Biochemist: This site sets acidic and basic side chains beside exposed hydrophobic ones, so a binder has to cover greasy surface without burying unpartnered charges. The target is a DUF2794 domain-containing protein from Maricaulis, and the binder is a nanobody, numbered sequentially.

Target: MQSLSPFAKRKPDPVMWNRRELDAILRVYGRFVAQGEWKDYAIDGLRTEAVFSIFRRASEVPMFTVVKTPADTNRQGQYKVIAMSGQILKRGNDLTQVMKVFEKKKFQVID

Starting binder: EVQLVESGGGVVQPGGSLRLSCVASRILSRSSILAWYRQTPGNQRDWLATITYEGKTAYADSVKGRFTVSRDNAKNTVYLQMNSLRPEDTALYYCRDNNREYWGQGTLVTVSS

Backbone model:
Amino acid sequence: MQSLSPFAKRKPDPVMWNRRELDAILRVYGRFVAQGEWKDYAIDGLRTEAVFSIFRRASEVPMFTVVKTPADTNRQGQYKVIAMSGQILKRGNDLTQVMKVFEKKKFQVID
Amino acid sequence: EVQLVESGGGVVQPGGSLRLSCVASRILSRSSILAWYRQTPGNQRDWLATITYEGKTAYADSVKGRFTVSRDNAKNTVYLQMNSLRPEDTALYYCRDNNREYWGQGTLVTVSS
């Protein structure tokens, strides 16, 4: 067993959301689904980030993505919410706090 | 690790057309969301268009009907077809993966008579 070799110490596993992270995201997601605002989501694990994509009922492009990039933990934070335009709406190391960006009135449906 | 390189910029008269290319150095993931932006001196980068791996698209109002984004996954390439160009379309054009904070050098488009 060659556990000391450089390639053996590389973890080839993708970055994934853990249970607590998914619960935090889905709690917010569930409210918007109940309001008819969001219809679908997708979860992807990539080499450097995990992505949760959020789709509006009528939209074919994700309205928002929630991205975890562990390498950014000691910079501007590992979590961020990104709009369809690529604008970072909020970032930080506390996912629950980052997800509160969706509590602003501008993300509520107005009939 | 994935590098995106923009090309195809140049000088064109008003009303003309150009096709920009964005070539990825590696196979893009199925979750990739590539977008085109442009920037004029002294201003922020403006979002123009977005395309998913499956080919779903969205456009900024300022370019809708004039610009078309497309992709060829076999070539790891995304295109921006720009028609009916105007002097105000003069800018440095960038392609980016929306989930990453990397910007390339861009490709310059100049629309002038």

Structural biologist: Every structure and outcome here is computed, not measured. Each variant is built on, and compared with, the best design so far: the incumbent.

Biochemist: After R100Y in CDR3, how well does the nanobody bind?

Structural biologist: Less well, by prediction. R100 hydrogen-bonds to target T48 and forms a salt bridge with target E49. The variant cannot be placed reliably, perhaps because tyrosine lacks the positive charge.

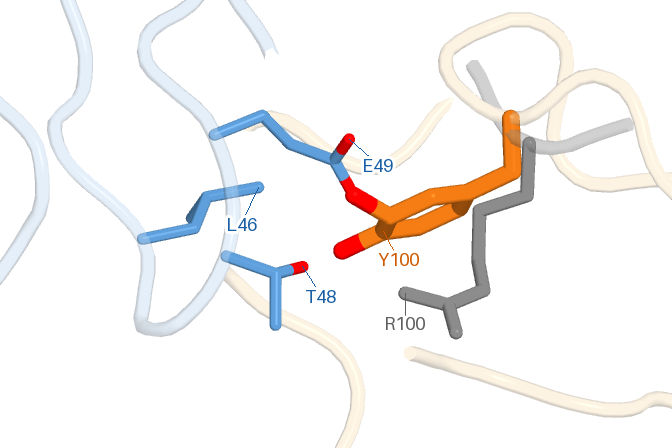
R100Y beside target L46, T48 and E49, with the old side chain gray, the new one orange and target residues blue. Only one of the repeated predictions is pictured each time, with dashes for its possible hydrogen bonds; the discussion ignores those that don't recur across predictions.

Biochemist: Does A58K in CDR2 improve binding, or is it a liability?

Structural biologist: Neither; it is predicted to be neutral. Alanine touches target V61, and lysine also reaches target M84 without evident benefit. We keep alanine.

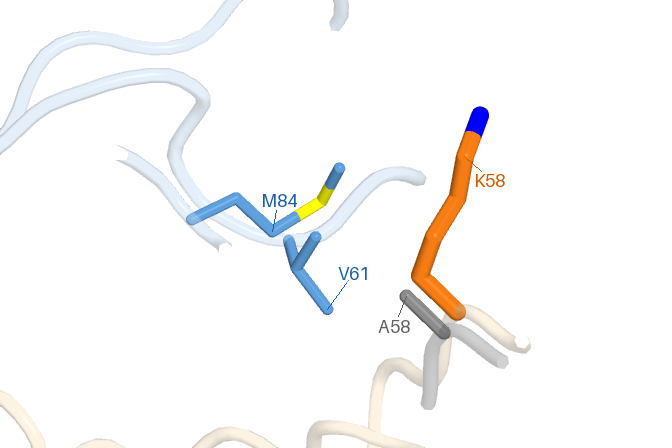
A58K beside target V61 and M84.

Biochemist: Is S29T+A58L an upgrade?

Structural biologist: No, a predicted downgrade. S29 in CDR1 rests against target L46, and A58 against target V61. With both enlarged, the docking becomes uncertain, and either edit could be responsible.

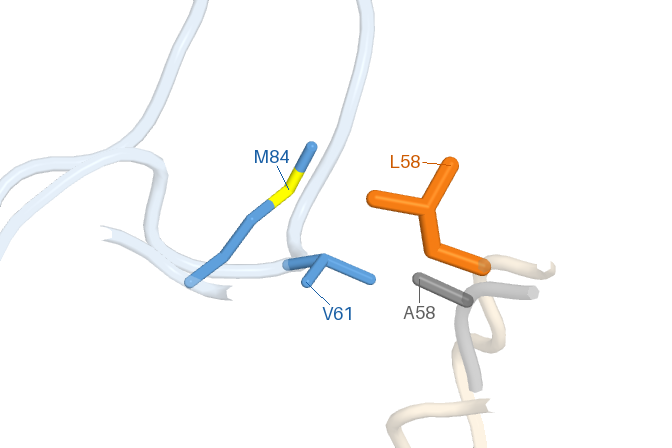
A58L beside target V61 and M84.

Biochemist: Does S31A+R100K do anything to binding?

Structural biologist: Yes, it strengthens predicted binding, and both edits carry forward. In CDR1, A31 keeps serine's contact with target D44 and adds target L46, which plausibly suits a methyl group. K100 preserves arginine's bonds to target T48 and E49. Neither edit can take sole credit.

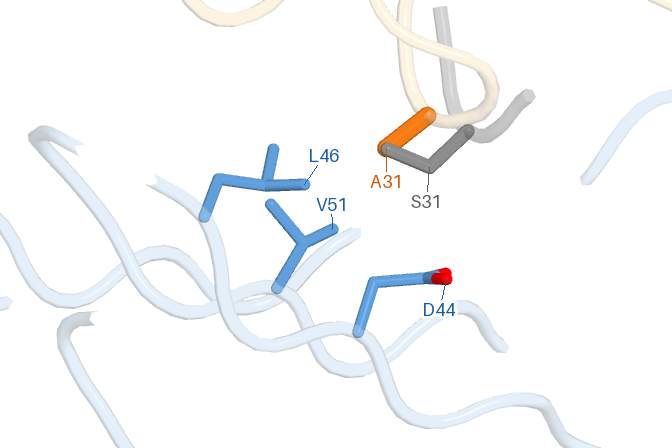
S31A beside target D44, L46 and V51.

Biochemist: How does R26Y+N98L compare with the incumbent in affinity?

Structural biologist: It is expected to fall short. R26 in CDR1 sits near the like-charged target R47, while N98 in CDR3 hydrogen-bonds to the target's M84 backbone and touches its G86. The variant has no dependable pose, so I cannot separate relieving a repulsion from losing a hydrogen bond.

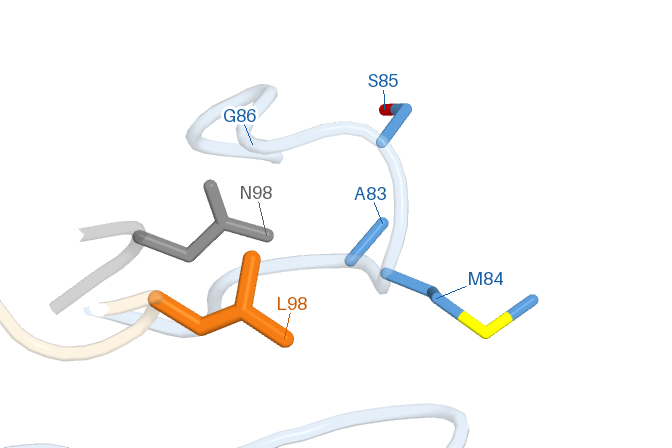
N98L beside target M84, S85 and G86.

Biochemist: With A31V+L34M, does the binder hold on any differently?

Structural biologist: Yes, its modelled grip loosens. V31 touches target D44 and L46 as alanine does, and binder position 34 makes no consistent contact either way. Binder T50 even gains a hydrogen bond to the target's M84 backbone, so the contacts don't explain the loss.

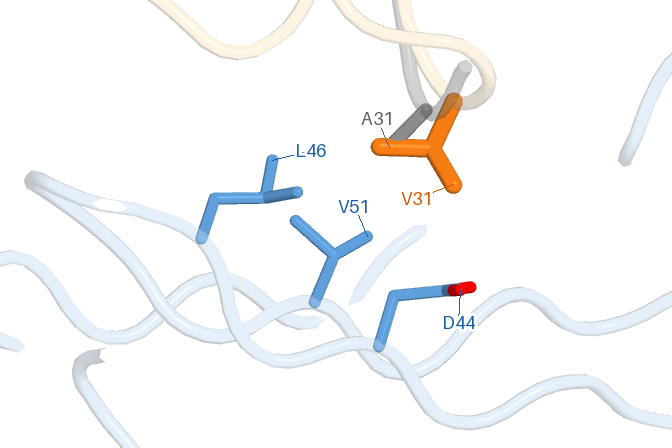
A31V beside target D44, L46 and V51.

Biochemist: How well does it bind after K100H+E101Q?

Structural biologist: Far less well, by prediction, with no clear binding mode. K100 forms a salt bridge with target E49, and E101 with target K80 and R91. Histidine is mostly uncharged and glutamine is neutral, so lost charge pairing is the likely cause.

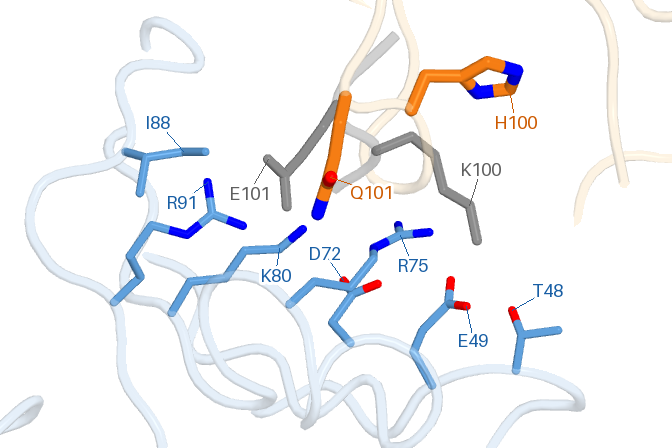
K100H+E101Q laid onto the incumbent's pose, near target T48, E49, K80 and R91.

Biochemist: Is N98G+N99S a help or a liability?

Structural biologist: A large predicted liability. N98 bonds to the target's M84 backbone, while N99 hydrogen-bonds to target T65 and touches target V67. The variant finds no settled position; shorter residues may not reach, and glycine may loosen CDR3.

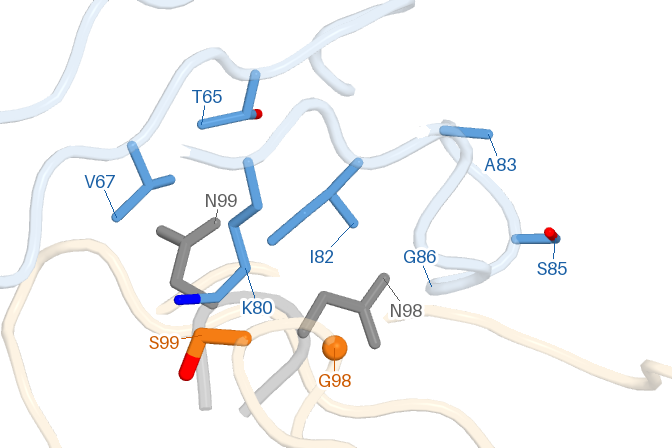
N98G+N99S near target T65, V67, S85 and G86.

Biochemist: Is R30K in CDR1 an upgrade over the incumbent?

Structural biologist: No, computed binding moves sideways, so arginine stays. R30 forms a salt bridge with target D44, whereas lysine has no consistent partner, suggesting that this bridge contributes little.

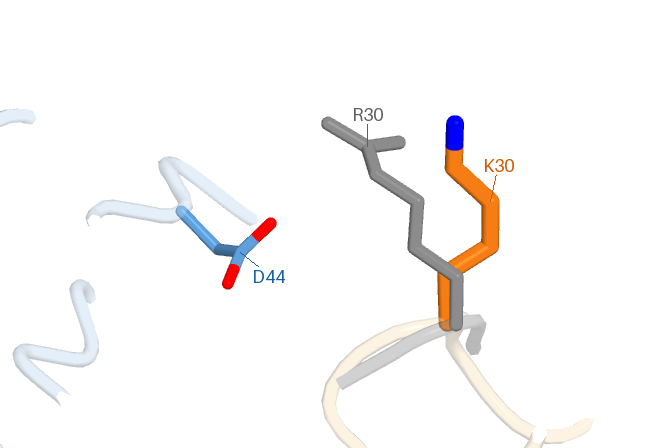
R30K beside target D44.

Biochemist: Does R26W+K56H affect binding at all?

Structural biologist: Yes, it is predicted to weaken it. R26 lies near target R47, and K56 in CDR2 leans on target E60; their replacements cannot be located with confidence. Both variants with an aromatic at binder position 26 lose ground, but each carries another edit.

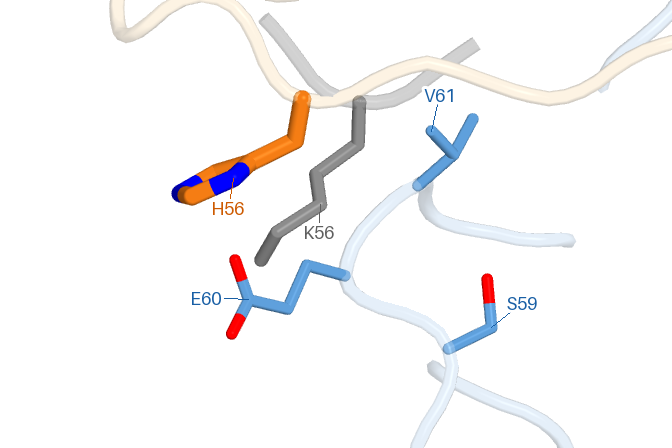
K56H beside target S59, E60 and V61.

Biochemist: How does I33L compare in affinity?

Structural biologist: It outperforms the incumbent in the predictions and replaces it. Both isomers sit against target P62 from CDR1. Leucine's different branching may fit the proline ring better, though the unchanged contact cannot establish that.

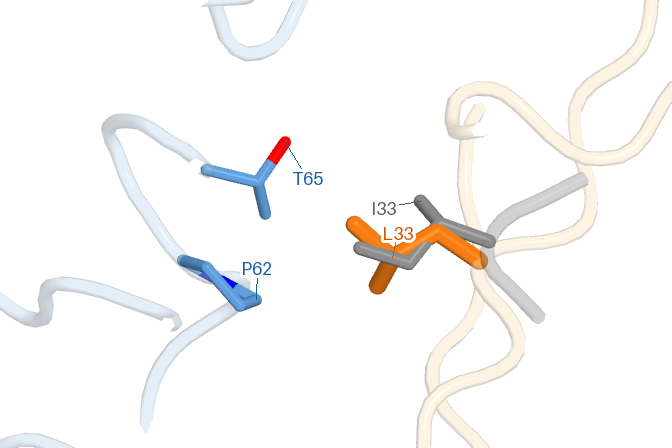
I33L beside target P62 and T65.

Biochemist: If we swap in R30L, does the hold change?

Structural biologist: Yes, it is expected to slacken. In this incumbent R30 has no persistent target contact, and neither does leucine, so the contacts offer no explanation.

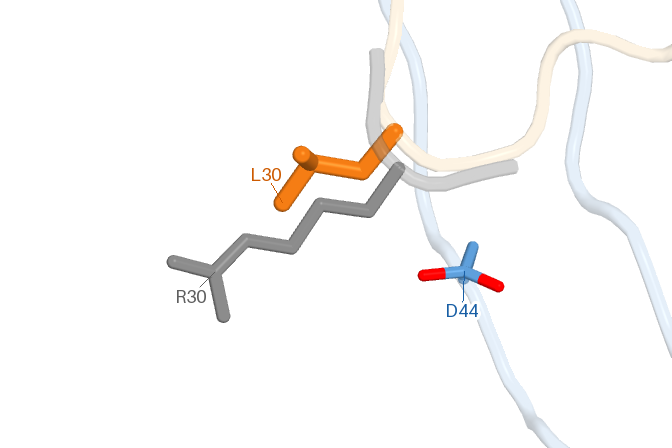
R30L beside target D44.

Biochemist: After S29V+N98K, how well does it bind?

Structural biologist: Much less well, by prediction. S29 meets target L46, and N98 meets target M84 and G86, but the variant's placement is unresolved. A branched valine or a long, charged lysine might be hard to accommodate.

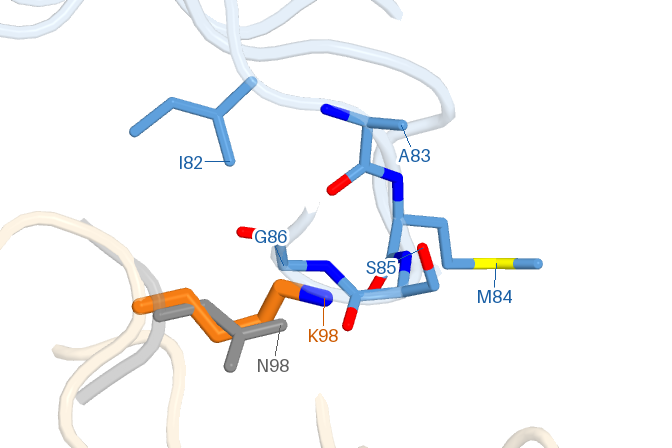
N98K laid onto the incumbent's pose, near target M84, S85 and G86.

Biochemist: Does N99I improve binding or hinder it?

Structural biologist: It greatly improves predicted binding and joins the incumbent. Isoleucine gives up asparagine's hydrogen bond to target T65 but lies against target E49, T65 and V67, and its backbone bonds to target K80. This patch of strand seems to prefer nonpolar bulk. Meanwhile, binder T50 takes over from N98 in bonding to the target's M84 backbone, and binder E101 is no longer close to the like-charged target D72.

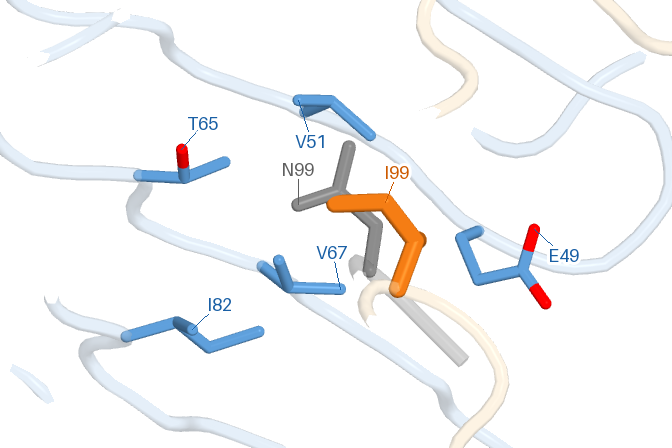
N99I beside target E49, V51, T65, V67 and I82.

Biochemist: Is A31W an upgrade?

Structural biologist: No, a steep predicted downgrade. Alanine now nestles against target D44 and V51. Tryptophan touches target A42, D44 and F55 and hydrogen-bonds to D44, but loses V51. Together with the valine variant, this suggests that the position favors a small residue.

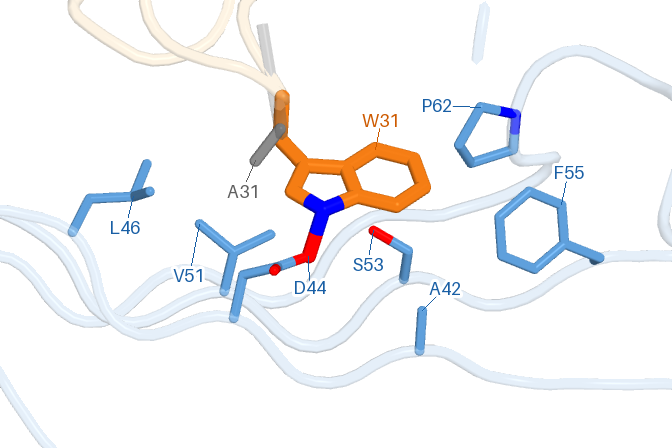
A31W beside target A42, D44, V51 and F55.

Biochemist: Does S29D+N98D do anything to binding?

Structural biologist: Yes, modelled binding weakens. D29 still touches target L46 but brings negative charge near target E49, a plausible penalty. D98 stays against target G86. Elsewhere, binder I99 trades target T65 for V51, binder A31 loses target V51, and binder T50 loses its hydrogen bond.

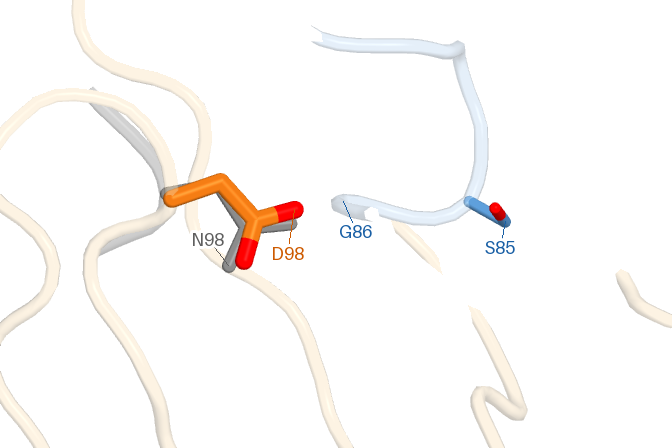
N98D beside target S85 and G86.

Biochemist: How does T52D+N98L compare with the incumbent?

Structural biologist: Its predicted affinity is higher, so both edits stay. D52 in CDR2 still meets target V61, and L98 still meets target G86. Binder K56 gains a hydrogen bond to the backbone of target A58, while the binder's own A58 leaves target V61 and its R96 loses a bond to the target's G86 backbone. Neither edit is isolated. N98L loses when paired with R26Y, but may be tolerated here because T50 already bonds to target M84.

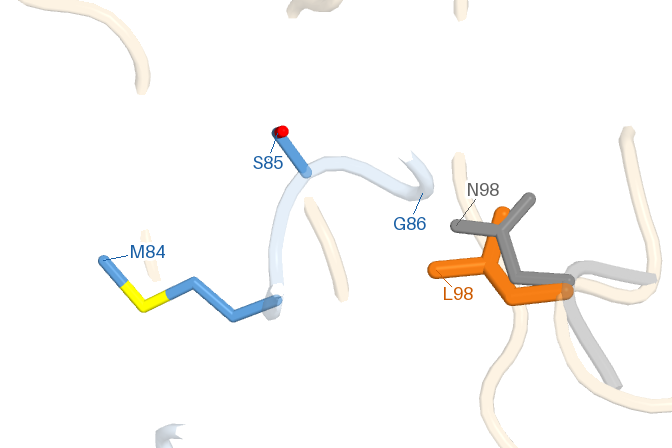
N98L beside target M84, S85 and G86.

Biochemist: Which design is best overall?

Structural biologist: The one carrying S31A+I33L+T52D+N98L+N99I+R100K, which has a confidently modelled interface and is predicted to bind far better than the start.

Its sequence: EVQLVESGGGVVQPGGSLRLSCVASRILSRASLLAWYRQTPGNQRDWLATIDYEGKTAYADSVKGRFTVSRDNAKNTVYLQMNSLRPEDTALYYCRDLIKEYWGQGTLVTVSS

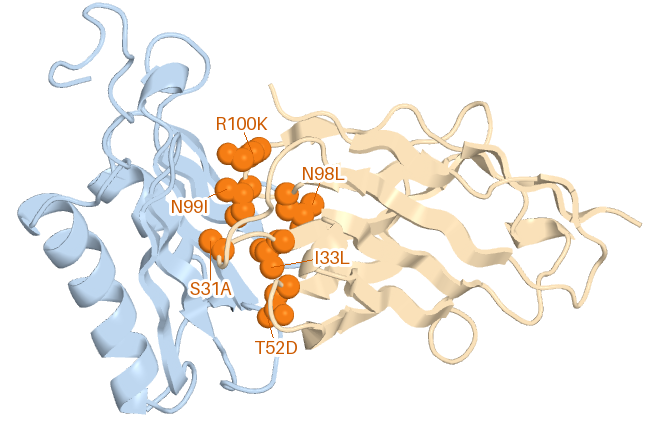
The final complex, with the target pale blue, the binder pale orange and side chains that differ from the start as orange spheres.

Biochemist: So what does this target want from a binder?

Structural biologist: The predictions favor a CDR3 that combines nonpolar packing with paired charges: isoleucine at 99 against target T65 and V67, a cation at 100 for target E49, and an acid at 101 for target K80 and R91. In CDR1, they favor small alanine at 31 and leucine at 33 against target P62. Binder Y37 and T50 hydrogen-bond to the backbone of target S85 and M84, respectively, and binder D52 and L98 are supported only as a pair.

They disfavor bulk at binder position 31, leucine at 30, neutralizing 100 and 101, and shortening 98 and 99 together. Aromatics at 26 and replacements for S29 also look unpromising, though that evidence comes only from combined edits.